Substitutions in a minibinder against a DSBA-like thioredoxin domain

A phenylalanine on a loop marks this site, near a helix carrying both charged and hydrophobic side chains. The target is a DSBA-like thioredoxin domain-containing protein from the Terrabacteria group, and the binder has 93 residues. Nothing here is measured: structures and outcomes alike are computational predictions.

Target sequence: MKLEFWLDYISPLCYKQHLEIESLFKKYTFEDLELLYRSYEMIPGFIPLEDCTFYRVLSHHHVLTDDEVKMTFQDIPEQLKPVKVMDIHRLSHLAKKMDLSFEFNKQVFKTYYVEKQDISNHDVLRRVAKKVGIQASHVDEVLNTDQFMSAVEMNRENAIVKGIFEIPHLRIDGKIRLSGFHTESQILEALTMASVQYRTSDFCEGEHCARKKTRWVFFYRFL

Starting binder: SKNEEYKEILRKILGVLEELLRLMDENPPYGFFRLMGSKRGPGPATRRFFYKLKSHIAFFRNRVARYLERPRVTEEEAASAVTVFTAILGDAQ

The predicted pose of the binder on its target:
């Protein structure tokens, strides 16, 4: 069973979502569950301007006004500024290769939201990686090259194919989708339902099969 | 050559993505979906979906442009691009 989590590190909701997953894993042991992190930049290629706020990043991603963001999201970190995230996402793929994804993502969120460190800073990233047991030479190889940039971008391409438009987004074994923030109880319920459906269902019906077939003739109209 | 065939496919995809972005810049959200023959009605949900879709199209347009700058494009890369493009067209309609 796979639990896929589409996330960005400058999303306070994705931090809150990770805390719920941490709480779930403290209370339960799942023999067949693999947690997979999927890179999803809220703003692809984001470079923060000096006056950029979380309100602007969240209003862009959720398609809300800054006032609507203030009304909808309660725990926006006003002391933190949004930062560049490509290098963090690239290092998350290194952590996956090392089988350290959970520890790495937990430490990144803690470093940014609790310790209030700049996770775009390479020295901060080296310290995060060291804390979770990733060798410094592998970190330096990533930071000095474009390693895993294509993997980050492929995660976004796969989100497009899967019809994922908003984060946090959870997907259980390709069948159950939880769009937006969900509590540990809601995730546990969804995991339980996926196990029953996985054993008994021989077909897919209704909304879960709904994507309109491509119209290849539309493609040629523009050429 | 096979490489040039793959690049021609990518150039056609790029052209359509750029035209979609142009139409999205020139039309309000519901008007754009009417042009596409979509069943999506007017209202806030359609407006939000429009901008989320536009974000995906802009990301993928830039991705395809980078593929075309490379000396070579593999069959697997071209096929993947067609798959992503097909998903975008399905969402626009």
């Amino acid at each position: 069973m796979k639990l896929e989590f589409w996330l960005d590190y400058i999303s306070p909701l994705c931090y809150k979502q990770h805390l719920e997953i941490e709480s779930l894993f403290k209370k339960y042991t799942f023999e067949d569950l693999e947690l997979l992190y999927r890179s999803y930049e809220m703003i692809p290629g984001f470079i923060p301007l000096e006056d950029c706020t979380f309100y602007r990043v969240l209003s862009h991603h959720h398609v809300l006004t800054d006032d609507e963001v203030k009304m909808t999201f309660q725990d926006i970190p006003e002391q933190l500024k949004p930062v560049k995230v490509m290098d963090i996402h690239r290092l998350s793929h290194l952590a996956k290769k090392m089988d350290l994804s959970f520890e790495f993502n937990k430490q990144v969120f803690k470093t940014y939201y609790v310790e209030k460190q700049d996770i775009s800073n390479h020295d901060v990233l080296r310290r995060v990686a060291k804390k979770v047991g990733i060798q410094a030479s592998h970190v330096d190889e990533v930071l000095n090259t474009d390693q895993f940039m294509s993997a980050v971008e492929m995660n976004r391409e796969n989100a497009i194919v899967k019809g994922i438009f908003e984060i946090p987004h959870l997907r259980i074994d390709g069948k159950i989708r939880l769009s937006g923030f969900h509590t540990e109880s809601q995730i546990l319920e969804a995991l339980t339902m996926a196990s029953v459906q996985y054993r008994t269902s021989d077909f897919c019906e209704g909304e879960h099969c709904a994507r309109k077939k491509t119209r290849w003739v539309f493609f040629y109209r523009f050429l | 050559s096979k490489n040039e065939e793959y690049k021609e496919i990518l150039r056609k995809i790029l052209g359509v993505l750029e035209e979609l972005l142009r139409l999205m810049d020139e039309n309000p959200p519901y008007g754009f979906f009417r042009l596409m023959g979509s069943k999506r009605g007017p209202g806030p949900a359609t407006r939000r979906f429009f901008y989320k879709l536009k974000s995906h199209i802009a990301f993928f347009r830039n991705r395809v442009a980078r593929y075309l700058e490379r000396p070579r494009v593999t069959e697997e890369e071209a096929a993947s691009a067609v798959t992503v493009f097909t998903a975008i067209l399905g969402d626009a309609q």

Each variant is made from, and compared with, the best design so far, called the incumbent. Substitutions always refer to the binder.

Is the I88A variant predicted to be the better binder here?

Prediction: No, far worse. In the starting binder, I88 on helix 4 rests against the target's I160. With alanine, the binder cannot be placed confidently on the target. The larger hydrophobic side chain may support this contact or the binder's own fold, and it stays.

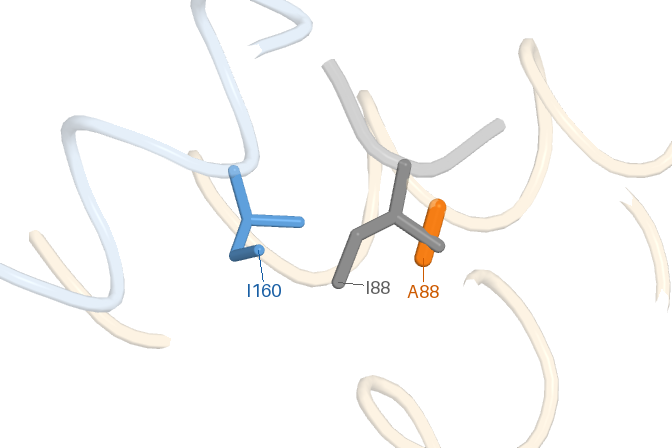
I88A beside the target's I160, with the old side chain in gray, the new one in orange and the target in blue. These views use one predicted model apiece and draw its polar contacts as dashes; only those that persist from model to model count as bonds in the text.

How does the Q93Y variant fare against the incumbent?

Prediction: It fares better. Q93, at the binder's C terminus, makes a backbone hydrogen bond with the target's K212, whereas the tyrosine finds no lasting partner. The contacts do not explain the gain. Q93Y is carried forward.

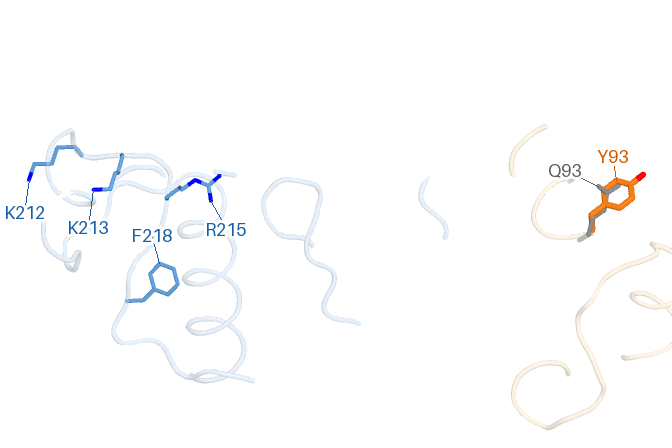
Q93Y with the target's K212, K213, R215 and F218.

Does S55I+H56N help, hurt or make no difference?

Prediction: It helps. On binder helix 3, S55 hydrogen-bonds to the target's R156, while isoleucine instead lies against the target's P44 and H60. Binder H56 touches the target's Y40, R156, I160 and F165 and hydrogen-bonds to the backbone of I164. Asparagine keeps the I160 contact and takes over the hydrogen bond to R156. The pair may succeed by adding hydrophobic contact while still giving that arginine a partner, though neither substitution can be credited alone. Both are kept.

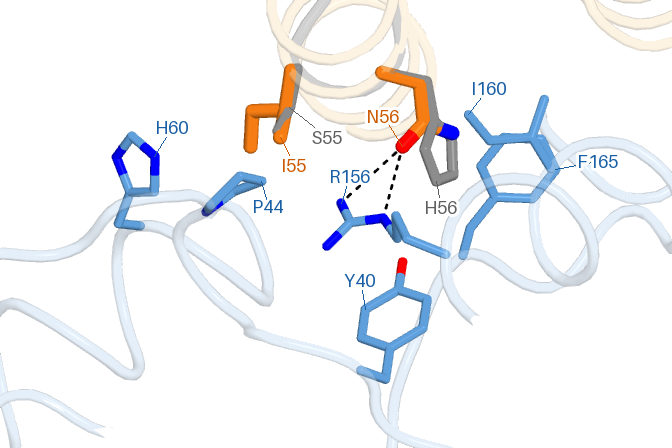
S55I+H56N, with the old binder laid onto the new pose, among the target's Y40, P44, H60, R156, I160 and F165.

Is Y93Q expected to bring stronger binding than the incumbent's?

Prediction: No, modelled binding is about the same. In this incumbent, binder Y93 does lean on the target's K212 and F218. Glutamine touches K212 and restores the backbone hydrogen bond, so tyrosine's earlier advantage seems to depend on the rest of the design. Y93 remains.

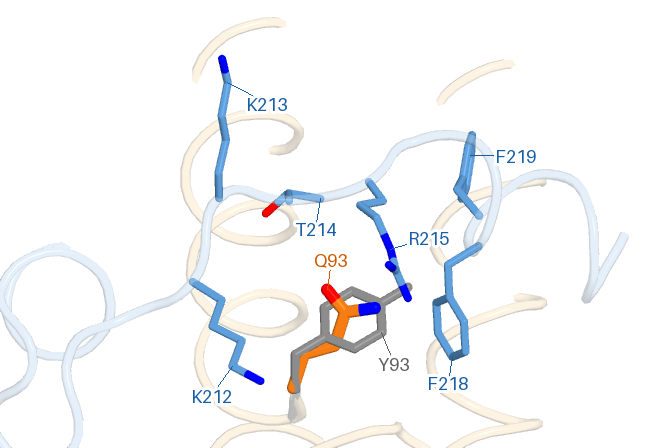
Y93Q with the target's K212 through R215, F218 and F219.

Is the I13R variant predicted to bind better?

Prediction: No, it is comparable. Neither side chain at this helix 1 position holds a contact with the target. The binder shifts and its K52 stops packing against the target's E166, at no evident cost. The incumbent stands.

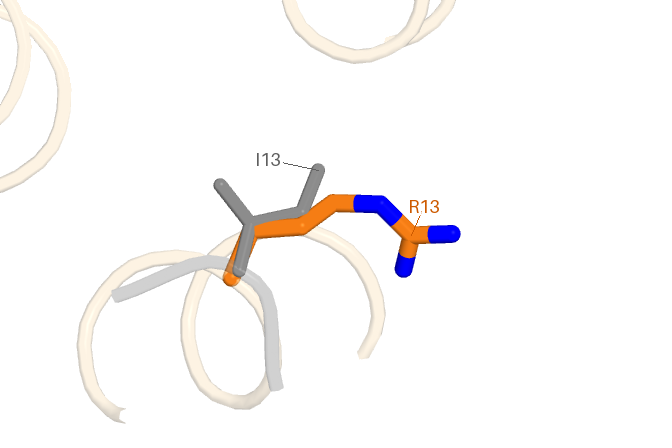
I13R, with no target residue close enough to be drawn.

How does F59V+I88K compare with the incumbent?

Prediction: It fares far worse. Binder F59, on helix 3, nestles among the target's P44, E153, R156, E157 and I160, while binder I88 now only grazes I160. The variant has no reliable bound arrangement. Losing the ring, placing a charge at a hydrophobic position, or both could be responsible. Neither substitution is kept.

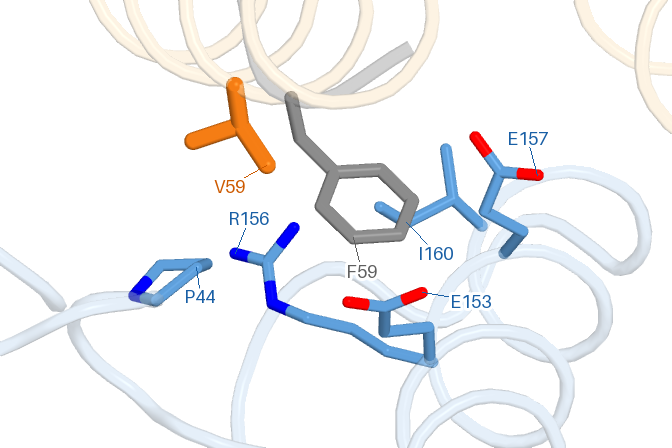
F59V with the target's P44, E153, R156, E157 and I160.

Is F59K helpful, harmful or neutral?

Prediction: It hurts badly. Lysine might seem suited to the target's nearby E153 and E157, yet no convincing complex emerges. This spot probably needs a broad ring to cover the target's P44, I160 and the carbon stems of its charged residues, which a thin, charged chain cannot do. The binder keeps F59.

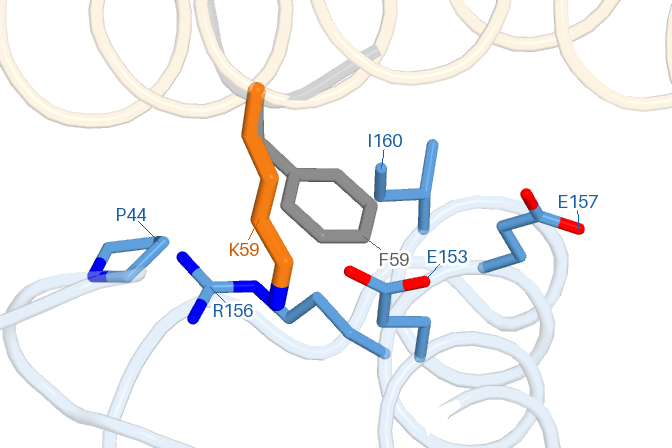
F59K laid onto the earlier design's pose, with the target's P44, E153, R156, E157 and I160.

Does E69A strengthen predicted binding?

Prediction: No, it roughly matches the incumbent. Although binder position 69 lies on helix 3, neither glutamate nor alanine there engages the target steadily, which likely explains the indifference. E69 stays.

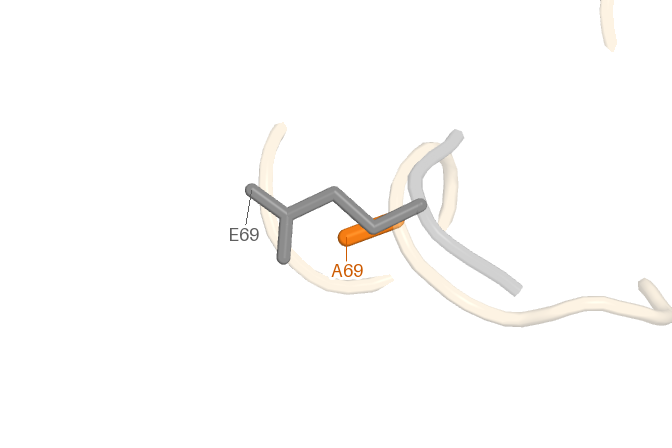
E69A, with no target residue near enough to show.

Is the K52R variant predicted to be the better binder?

Prediction: No, the two are comparable. Binder K52, on helix 3, lies against the target's V63, F165 and E166 and forms salt bridges with E166 and E207. In a shifted pose, arginine loses V63 and E207 but retains F165 and the bridge to E166. Either long, positive side chain seems adequate, and K52 stays.

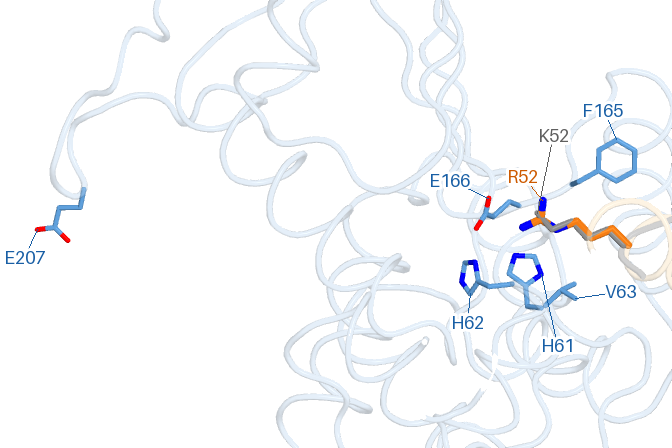
K52R with the target's H61, H62, V63, F165, E166 and E207.

How does the Y93W variant fare?

Prediction: About equally. The binder's terminal tyrosine touches the target's K212 and F218, whereas tryptophan settles on nothing and the pose moves. Those contacts appear to contribute little. The incumbent is unchanged.

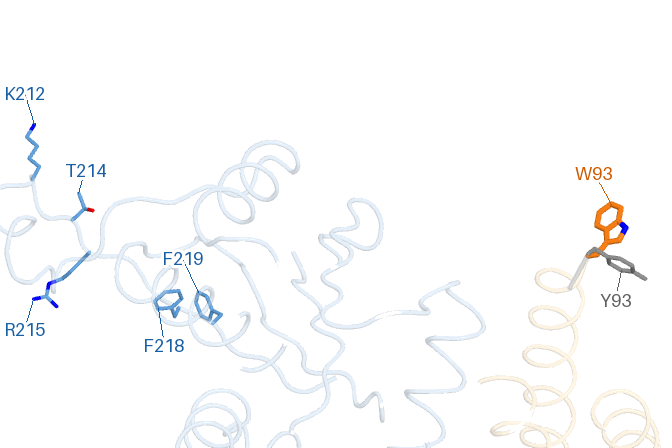
Y93W with the target's K212, T214, R215, F218 and F219.

Does R47E help, hurt or leave things level?

Prediction: It helps. Binder R47, on helix 3, only brushes the target's V63, and glutamate has no persistent contact. The binder repositions: its Y51 moves from the target's V63 to H62, its R48 leaves V63, and its I55 leaves the target's H60. Reversing a charge on this very positive helix may ease repulsion within the binder, but the contacts give no clear reason. R47E is carried forward.

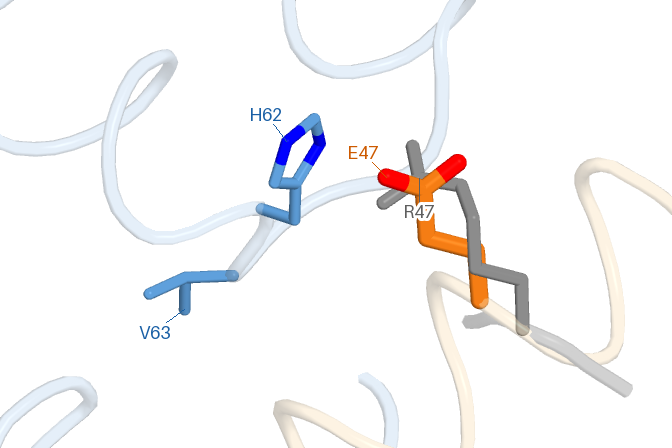
R47E with the target's H62 and V63.

Is R63Y expected to bring about stronger binding?

Prediction: No, computed binding weakens greatly. Binder R63, on helix 3, hydrogen-bonds to the target's S150 and forms salt bridges with both E153 and E157. With tyrosine, the binder's placement becomes uncertain, probably because a neutral ring cannot replace the charge pairing with two glutamates. R63 is retained.

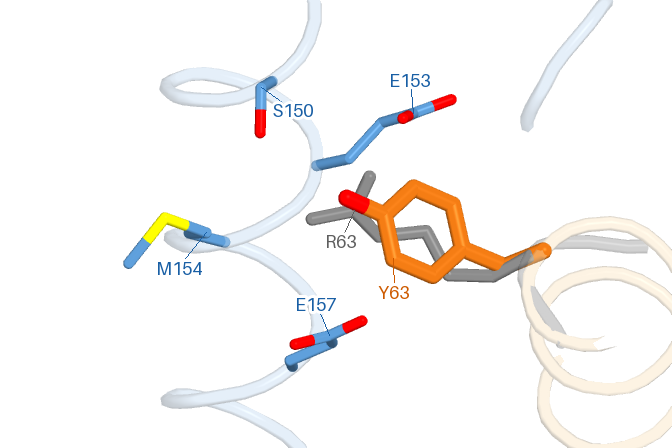
R63Y laid onto the earlier design's pose, with the target's S150, E153, M154 and E157.

Is the D91F variant predicted to outdo the incumbent?

Prediction: No, it is comparable. Binder D91, on helix 4, touches the target's F165, and phenylalanine reaches G163 as well. The binder also regains contact with the target's V63, but its F59 loses the target's E157 and its A87 loses I160. These changes may cancel out. D91 stays.

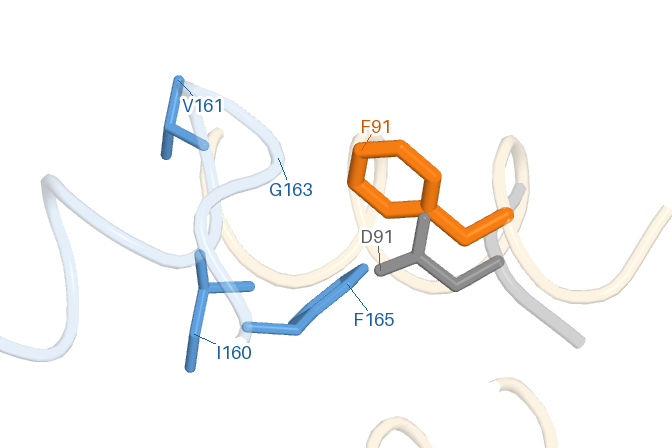
D91F with the target's I160, V161, G163 and F165.

How does F59W+Y67L fare against the incumbent?

Prediction: About equally. On helix 3, tryptophan meets the same target residues as F59, while neither tyrosine nor leucine at position 67 holds on to the target. Binder S80 gains a hydrogen bond to the target's E157, and binder R63 loses its bond to the target's S150, perhaps an even trade. The pair is not adopted.

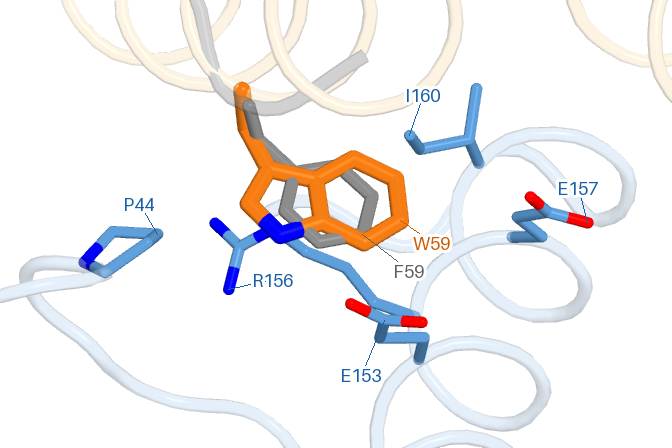
F59W with the target's P44, E153, R156, E157 and I160.

Is V84F helpful, harmful or neutral?

Prediction: It hurts badly. Binder V84, on helix 4, fits against the target's E157 and I160. Phenylalanine also reaches V161, but the pose changes. Despite new contacts with the target's H60, V63 and L64, binder F49 and K52 come away from the target's F165, and binder Y51 from H62. The ring is probably too bulky for this close fit. V84 remains.

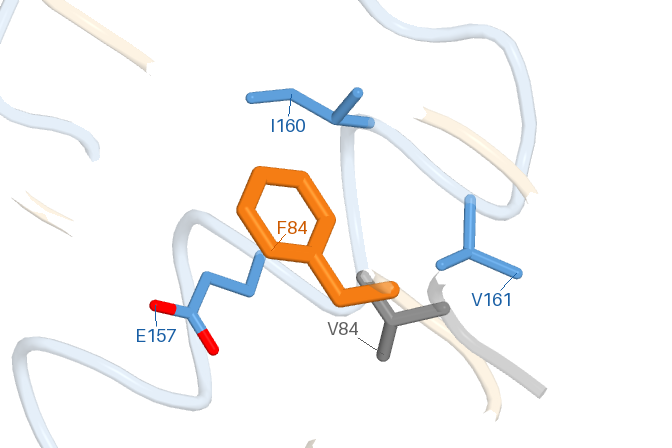
V84F with the target's E157, I160 and V161.

Does F59W alone give stronger predicted binding?

Prediction: No, it is about level with the incumbent. Tryptophan again preserves the phenylalanine's contacts, and the exchange of hydrogen bonds at binder S80 and R63 recurs without Y67L. The site appears to accept either aromatic ring without rewarding the larger. F59 stays.

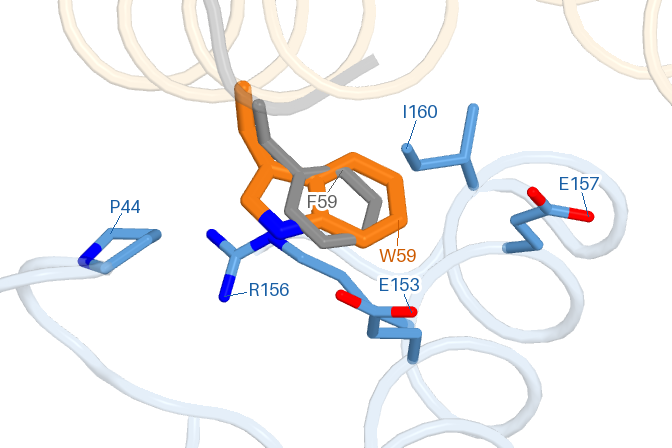
F59W alone, with the target's P44, E153, R156, E157 and I160.

The best design overall carries R47E+S55I+H56N+Q93Y. It is predicted to be far better than the start, and its interface is modelled with confidence.

Final binder: SKNEEYKEILRKILGVLEELLRLMDENPPYGFFRLMGSKRGPGPATERFFYKLKINIAFFRNRVARYLERPRVTEEEAASAVTVFTAILGDAY

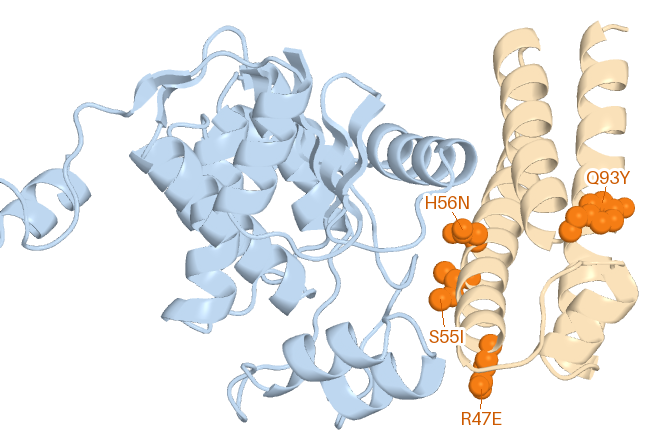
The whole final complex, with the target in pale blue, the binder in pale orange and the side chains that differ from the start as orange spheres.

The predictions favor a binder whose helices 3 and 4 cover the target's helical stretch from S150 to V161 and the neighboring loops. On the binder, they favor an aromatic ring at 59, arginine at 63 facing the target's E153 and E157, compact valine at 84 and isoleucine at 88, whose role may be partly structural. Binder I55 and N56 work as a pair, meeting the target's P44 and R156, and either lysine or arginine at 52 can pair with the target's E166. Glutamate at binder position 47 is favored without a steady contact, while tyrosine at 93 helps in only one background.

The changes to avoid are lysine at 59, tyrosine at 63, a bulky ring at 84, alanine at 88 and the combination F59V+I88K. The substitutions tried at 13, 67, 69 and 91 make little predicted difference.